# Reading a Minibinder Interface on a Viral Glycosyltransferase

The target is a glycosyltransferase from a viral metagenome, or perhaps one domain of it. Enzymes of this family transfer sugar units onto other molecules. The binder is a minibinder, a small protein of 80 residues.

Target sequence: MNITIGIMSHEPGELLERCLKSLIDIDAGVPYELKLQLTPGTNPENWNRLFAKCNGDLVCMLEDDTAALRPMWLKSLVDTMLRFPDCGLVMPVETKDGIRPDPGFVPWLNKTSQVIQTFGFCNLIRKGIDLKADENLTYFVDIDLAYQIQQANWKCYCNGHVQMLHGATQGRLSNASDIIEKQREDREYLAKKWSLQDAQA

Starting binder sequence: MTRISLIDLDEKSAKVMLKVIEDSYEFYAKEAKKKKEEGDDDLADILLVHKDAVKDFLYGIKANPNSVSYNEPAGYSLFS

Predicted structure:
Amino acid sequence: MNITIGIMSHEPGELLERCLKSLIDIDAGVPYELKLQLTPGTNPENWNRLFAKCNGDLVCMLEDDTAALRPMWLKSLVDTMLRFPDCGLVMPVETKDGIRPDPGFVPWLNKTSQVIQTFGFCNLIRKGIDLKADENLTYFVDIDLAYQIQQANWKCYCNGHVQMLHGATQGRLSNASDIIEKQREDREYLAKKWSLQDAQA
Amino acid sequence: MTRISLIDLDEKSAKVMLKVIEDSYEFYAKEAKKKKEEGDDDLADILLVHKDAVKDFLYGIKANPNSVSYNEPAGYSLFS
Repeated sequence: MNITIGIMSHEPGELLERCLKSLIDIDAGVPYELKLQLTPGTNPENWNRLFAKCNGDLVCMLEDDTAALRPMWLKSLVDTMLRFPDCGLVMPVETKDGIRPDPGFVPWLNKTSQVIQTFGFCNLIRKGIDLKADENLTYFVDIDLAYQIQQANWKCYCNGHVQMLHGATQGRLSNASDIIEKQREDREYLAKKWSLQDAQA
Repeated sequence: MTRISLIDLDEKSAKVMLKVIEDSYEFYAKEAKKKKEEGDDDLADILLVHKDAVKDFLYGIKANPNSVSYNEPAGYSLFS
């Protein structure tokens, strides 16, 4: 079984270097091919370009502000994929400080659970699933991909035994009114695309 | 032992990888010297094994950036 890690980055910087250094320094537990997507583009455009050049049977899609923390992290995610034959995607728990899990992940901590929506910072995915990030989206590309996986009769899991560092040490400035309006538009687009009702979120 | 394989890196990606690998080499070299001076010979020896593995990776990329592998040494993560 061949595994590829793909890293998405718009521009080289300290976070990408932190991500790459964590991969060099911390034993993932399985051999892999490493691919990088460093060209400017929208998030879904870069996701599609990167996924297309990842040749493994399993593909770990990483954001550049993510870093490994513990040995055997990728092996643990691969083991979930093997243990649950219907698993099309597995993600770890996020920590912003490398110590405490992010509050939104507490319900999944220290267990493996099926999830309906996913977070895109670290996703181990079966390559054989016919996935394409929706290039009409700016936001919620990860949620759309989770629905595509489920439409293809696969399930998404969270492996709460694995934690990954995600995000900058300091918060990014993300407060423009254009951002809020685009998020609202993309949420409406996504709800129409998948015939969603907010009660299921 | 984890094997990391690099295939068909573009010029921008290769520059980033070289920087990270060179920084890792210098880190392992500096930390090994520090631990030797502190009298921790066992940890210093482990760090030197990592330094040599990273040096081989660096040399491999400079010689042929289109097909190179890194074999992470068996043992404990030093920085998790």

The starting design sits on the target in three parts. Its first strand runs beside a target strand, where Arg3 and Ser5 share backbone hydrogen bonds with the target's Tyr32 and Leu34. Its first helix lies over a target helix, with Met17 and Val20 against the target's Leu20, and Lys19 in a salt bridge with the target's Glu17. Its second strand and nearby loops reach the target's Ile24, Asp25 and Asp27.

Nothing here has been tested at the bench: the structures, and every effect on binding, are a model's predictions. Each trial is compared with the working design, which is the best one found up to that point.

## The first strand beside the target's strand

Trial 1

Problem: Arg3 is a long, positively charged residue on the binder's first strand. What does the greasy, uncharged isoleucine of R3I do there?

Solution: R3I is predicted to weaken binding, so the starting design stays. The backbone hydrogen bonds to the target's Tyr32 survive. Elsewhere the binder even gains contacts, including a salt bridge from its Asp8 to the target's Lys35. The contacts therefore don't explain the loss, though the missing positive charge may play a part.

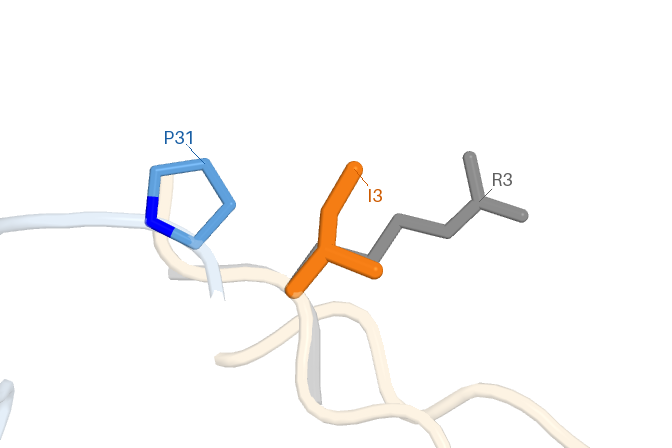
Close-up of R3I near the target's Pro31, with the old side chain in gray, the new one in orange and the target's residues in blue. Only one of the repeated predictions is pictured each time, with dashes for its possible hydrogen bonds; the text counts only contacts that most of the models share.

Trial 2

Problem: R3K changes the same residue but keeps its positive charge. How does lysine compare with arginine?

Solution: With R3K, predicted binding is essentially unchanged, and arginine stays in the working design. Lys3 keeps the backbone pairing with the target's Tyr32, and nothing else shifts. Taken with R3I, this fits the idea that a positive charge is useful here, but that is an inference.

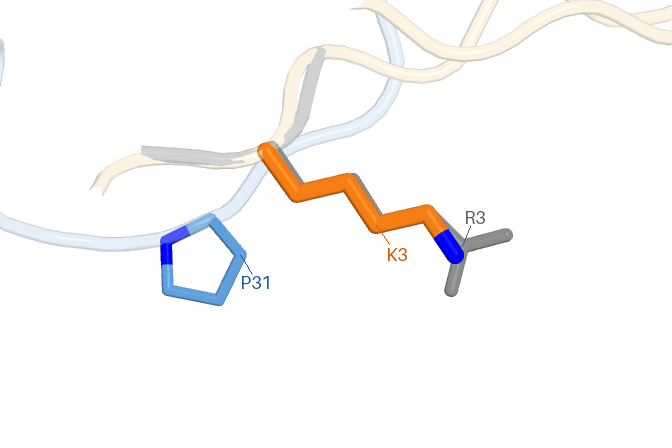
Close-up of R3K near the target's Pro31.

## The first helix over the target's helix

Trial 3

Problem: Val20 is a compact residue on the binder's first helix, facing the target's helix. Can the much larger aromatic ring of V20W take its place?

Solution: V20W sharply reduces predicted binding and is dropped. Val20 rests on the target's Glu17, Leu20 and Lys21. With tryptophan, the model no longer settles on a reliable placement for the binder, so those contacts can't be counted on. The likely reason is size: the ring is probably too big for the space valine fills.

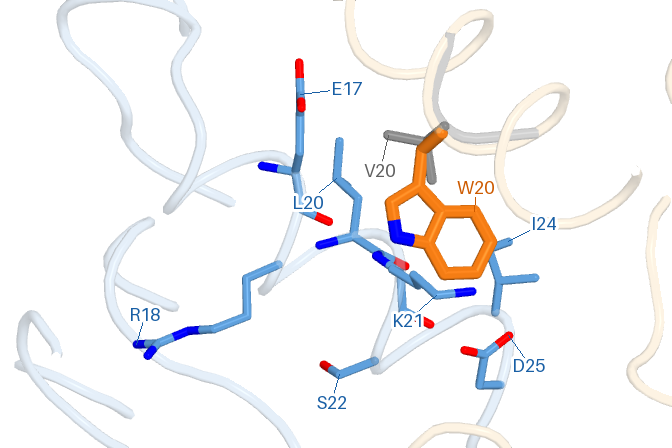
Close-up of V20W, laid onto the earlier design's pose, with the target's Glu17, Arg18, Leu20, Lys21, Ser22, Ile24 and Asp25.

Trial 4

Problem: V20I is a far gentler change at the same position, adding a single carbon. Is that small step accepted?

Solution: The predicted effect of V20I is strongly negative, and valine stays. Once again the modelled placement becomes unreliable, and the contacts with the target's Glu17, Leu20 and Lys21 go with it. For so small a change, the contacts offer no clear reason.

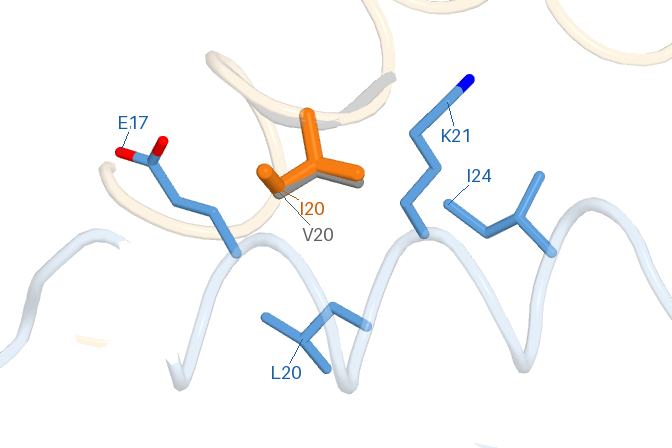
Close-up of V20I with the target's Glu17, Leu20, Lys21 and Ile24.

Trial 5

Problem: Ser24 lies one helical turn beyond Val20. What does S24Y do, putting a large aromatic residue with a hydroxyl group in place of a small one?

Solution: S24Y is predicted to destabilize the complex by a wide margin, so serine remains. This is surprising, because Ser24 only grazes the target, while Tyr24 packs against Lys21, Ile24 and Asp25 and hydrogen-bonds to Asp25 and the backbone of Lys21. However, the binder's Tyr28 loses its own hydrogen bond to Asp25. The bulky newcomer may be displacing it, though that alone hardly accounts for so large a drop.

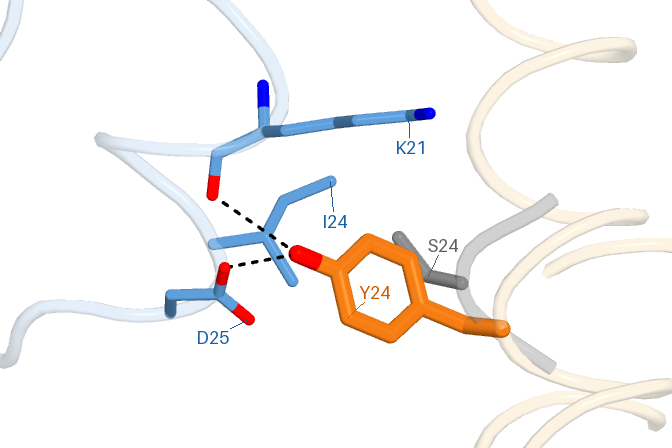
Close-up of S24Y with the target's Lys21, Ile24 and Asp25.

Trial 6

Problem: Ser13, near the start of the first helix, faces a greasy part of the target. Does the hydrophobic side chain of S13I suit it?

Solution: Predicted affinity decreases greatly with S13I, and the working design keeps serine. Ser13 packs on the target's Leu36. With isoleucine the model can't place the binder with confidence, which leaves no dependable contacts to explain the result.

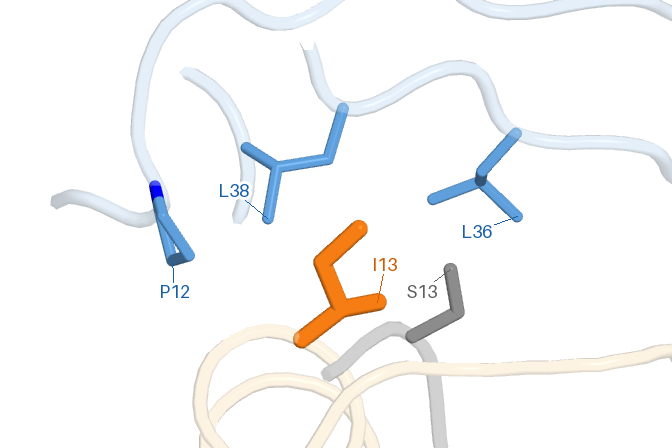
Close-up of S13I with the target's Pro12, Leu36 and Leu38.

## From the first strand to the second

Trial 7

Problem: Leu6 is a hydrophobic residue on the first strand. What happens when L6S makes it small and polar?

Solution: L6S is predicted to weaken binding severely, so leucine stays. Leu6 packs on the target's Leu34, one greasy side chain against another. Serine is too small and too polar to replace that contact well, which probably contributes to the loss of a trustworthy pose.

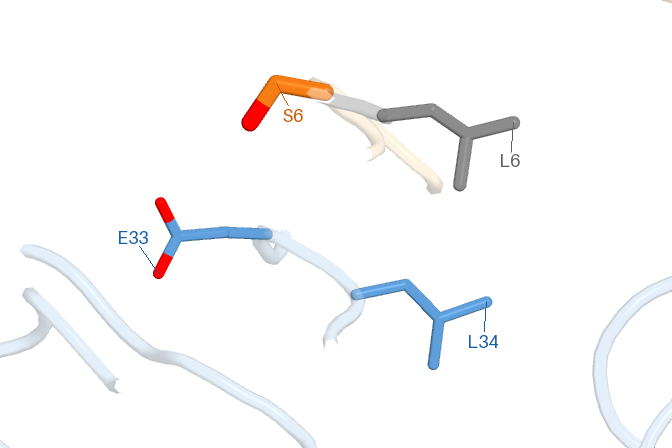
Close-up of L6S with the target's Glu33 and Leu34.

Trial 8

Problem: Glu72, on the second strand, sits by a target loop that carries acidic residues. What changes when E72Q swaps its negative charge for a neutral amide of similar size?

Solution: E72Q improves predicted binding and becomes the new working design. The side chain of Glu72 hydrogen-bonds to the backbone of the target's Asp27 and packs on that residue. Gln72 still packs there, but its hydrogen bonds now go to the backbone of Leu23, Ile24 and Ile26. The binder's Thr2 also gains packing on the target's Val30, and its Gly75 a backbone hydrogen bond to Asp27. Removing a negative charge beside an aspartate probably helps.

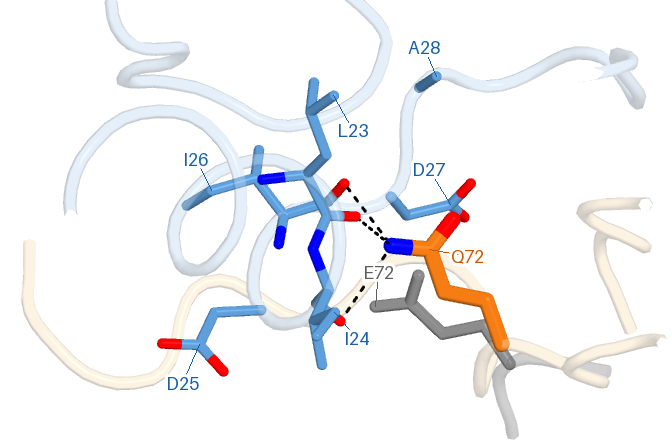
Close-up of E72Q with the target's Leu23, Ile24, Asp25, Ile26, Asp27 and Ala28.

## Around the target's Asp25

Trial 9

Problem: Tyr28 sits further along the first helix. Can the smaller polar side chain of Y28N do its job?

Solution: Y28N is predicted to destabilize the complex, and the E72Q design remains the one to beat. Tyr28 hydrogen-bonds to the target's Asp25, whereas Asn28 holds no lasting contact with the target. Asparagine is polar too, so its shorter reach is the likelier problem.

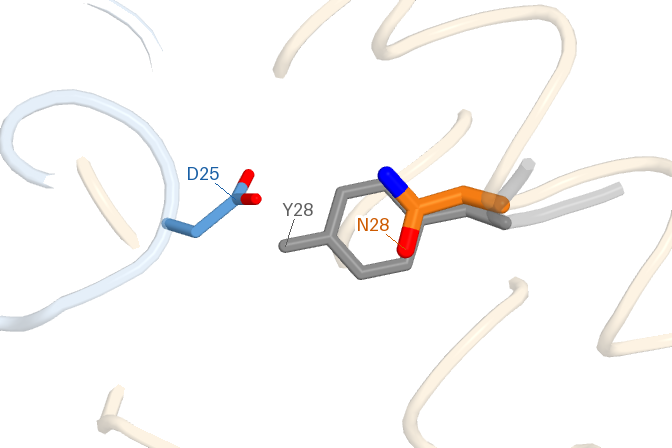
Close-up of Y28N with the target's Asp25.

Trial 10

Problem: V20I returns, this time in a design that carries Gln72. Does the new background matter?

Solution: This time V20I leaves predicted binding about where it was, so valine is kept. Ile20 makes the same contacts as Val20, with the target's Glu17, Leu20 and Lys21. Around it, the binder's Lys12 and Met17 gain contacts while Val16 loses its packing on Leu16. The extra carbon evidently can be accommodated, and its predicted effect depends on the rest of the design.

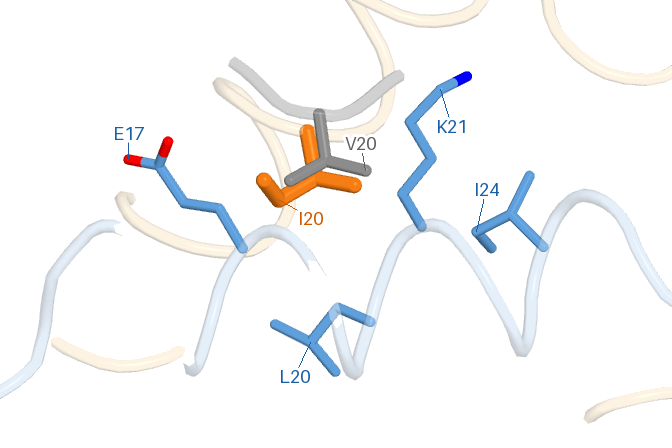
Close-up of V20I in the design carrying Gln72, with the target's Glu17, Leu20, Lys21 and Ile24.

Trial 11

Problem: If losing a negative charge at position 72 matters, what does gaining a positive one do? Q72K tests this beside the target's aspartates.

Solution: Q72K reduces predicted binding, and glutamine stays. Lys72 packs on the target's Asp25, Ile26 and Asp27, but its side chain hydrogen-bonds only to the backbone of Asp25, where Gln72 reaches three residues. Thr2 and Gly75 also lose the contacts they had gained with E72Q. A favorable charge apparently doesn't make up for the lost hydrogen bonds.

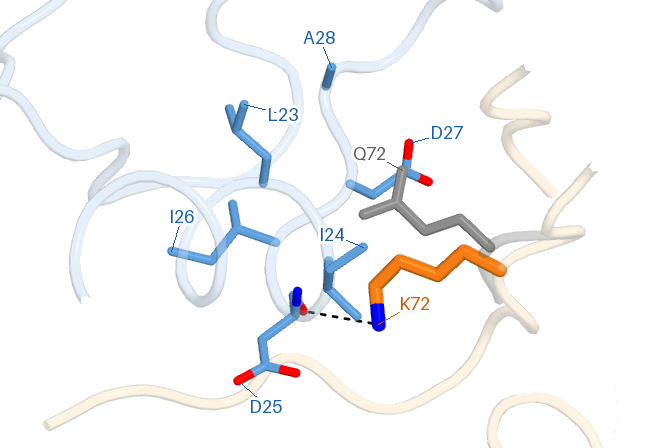
Close-up of Q72K with the target's Leu23, Ile24, Asp25, Ile26, Asp27 and Ala28.

Trial 12

Problem: His50, on the second helix, lies at the margin of the interface. Does the longer, charged side chain of H50R add anything?

Solution: H50R makes no real difference to predicted affinity and isn't carried forward. His50 only skims the target's Asp25, while Arg50 forms a side-chain hydrogen bond to that residue's backbone. The contacts don't show why the extra bond brings no predicted benefit.

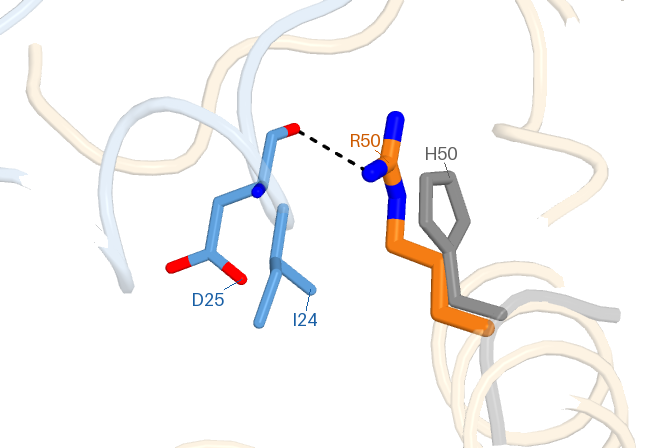
Close-up of H50R with the target's Ile24 and Asp25.

Trial 13

Problem: S24A trims Ser24 to a plain methyl group. Is the hydroxyl needed?

Solution: Predicted binding holds steady with S24A, and serine stays in place. In the working design Ser24 hydrogen-bonds to the target's Lys21, while Ala24 merely brushes Lys21 and Ile24. The binder's Ser77 gains a hydrogen bond to the backbone of Leu69, which may offset the loss.

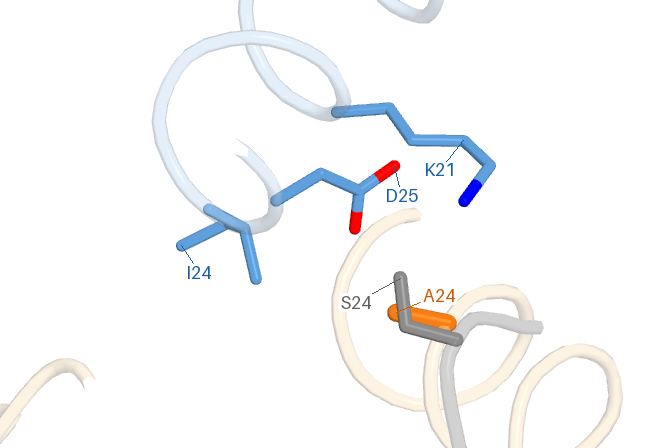
Close-up of S24A with the target's Lys21, Ile24 and Asp25.

## The loop beside the target's Asp27

Trial 14

Problem: Pro73 begins the loop after the second strand. What does the greasy, more flexible leucine of P73L do here?

Solution: P73L has a negative predicted effect, so proline is retained. Pro73 touches the target's Asp27 only lightly, and Leu73 has no stable contact at all. So slight a difference doesn't really explain the result.

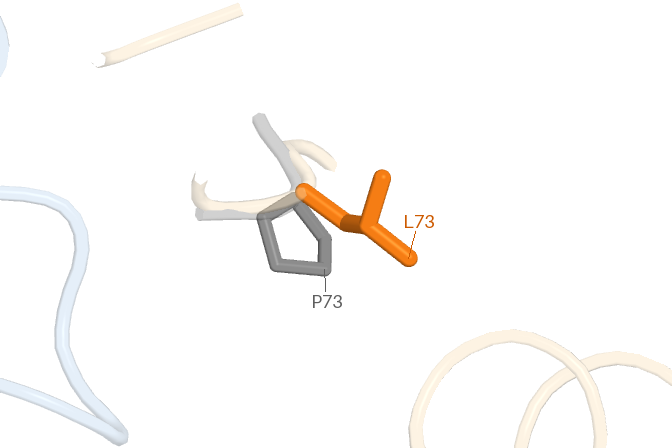
Close-up of P73L, with no target residue close enough to be drawn.

Trial 15

Problem: A74D places a negative charge in the same loop. How does that sit with the target's own acidic residues?

Solution: A74D is predicted to be neutral, and alanine stays. Ala74 scarcely meets the target's Asp27, and Asp74 brings a like charge close to it, which should be unfavorable. Elsewhere, Ile7 gains packing on Glu33 and Ser13 a hydrogen bond to the backbone of Leu36, so these gains may balance the repulsion.

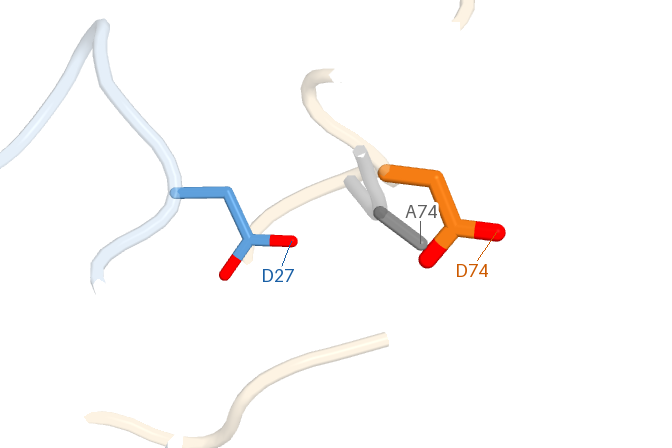
Close-up of A74D with the target's Asp27.

## The first helix near the target's Pro12 and Leu38

Trial 16

Problem: S13M brings a hydrophobic side chain back to position 13, now long and unbranched. Does it fare differently from isoleucine?

Solution: S13M leaves predicted affinity about level, and serine is kept. Ser13 packs only on the target's Leu36, while Met13 covers Pro12, Leu16, Leu36 and Leu38. Against that, the binder's Ile7 loses its backbone hydrogen bond to Lys35, a possible reason the added packing doesn't pay. Isoleucine was tried without Gln72, so the two results aren't strictly comparable.

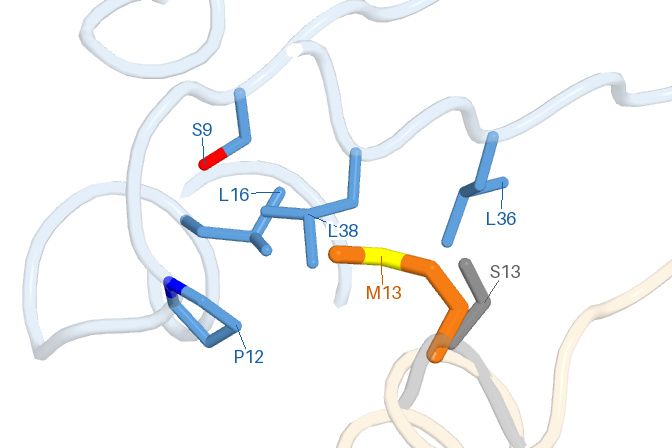
Close-up of S13M with the target's Ser9, Pro12, Leu16, Leu36 and Leu38.

Trial 17

Problem: Lys12 is a charged residue near the start of the first helix. K12R keeps the charge but offers a larger head group. Does that matter?

Solution: K12R is predicted to strengthen binding by a large margin and is carried forward. In the working design Lys12 barely reaches the target's Leu38. Arg12 packs on the target's Pro12 and hydrogen-bonds through its side chain to the backbone of Leu38. Nearby, Val16 gains packing on Leu38, and Met17 on Leu34 and Leu36. Arginine's larger polar group probably helps it pack and hydrogen-bond at once.

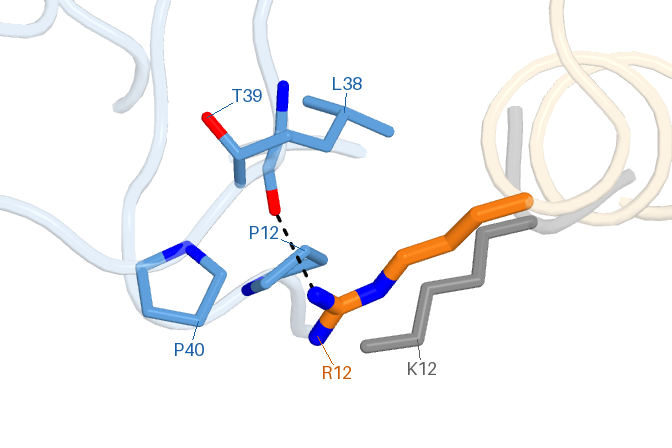
Close-up of K12R with the target's Pro12, Leu38, Thr39 and Pro40.

The best design overall is therefore the starting one with E72Q/K12R, and its predicted binding is far stronger than the start's.

Final binder sequence: MTRISLIDLDERSAKVMLKVIEDSYEFYAKEAKKKKEEGDDDLADILLVHKDAVKDFLYGIKANPNSVSYNQPAGYSLFS

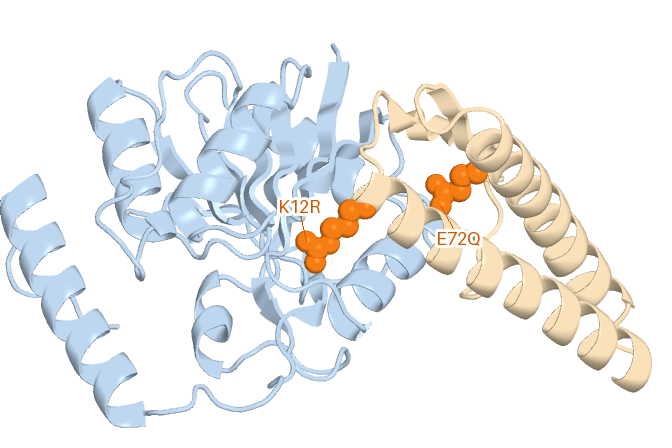
The whole final complex, with the target in pale blue, the binder in pale orange and the side chains that differ from the start as orange spheres.

## What this target wants from a binder

The predictions favor a first strand that pairs with the target's Tyr32 and Leu34, with a hydrophobic residue such as Leu6 on Leu34. At position 3, arginine and lysine are predicted to serve equally well, and isoleucine less so.

On the first helix, position 12 favors arginine, which can pack on the target's Pro12 and hydrogen-bond to the backbone of Leu38. Position 20 suits a modest aliphatic residue. Valine is the safer choice, since isoleucine is neutral only alongside Gln72, and tryptophan is best avoided. Position 24 should stay small, and position 28 favors tyrosine for its hydrogen bond to Asp25. At position 13, serine is dependable and methionine neutral, while isoleucine fails in the one background where it was tried.

Beside the target's Asp25 and Asp27, position 72 favors a neutral, polar glutamine over either glutamate or lysine. Position 73 favors proline, for reasons the contacts leave open. Positions 50 and 74 seem to matter little for the changes tried.

The broader lesson is that more contacts don't guarantee stronger predicted binding, as S24Y shows, and that a substitution can be judged differently once its surroundings change, as V20I shows.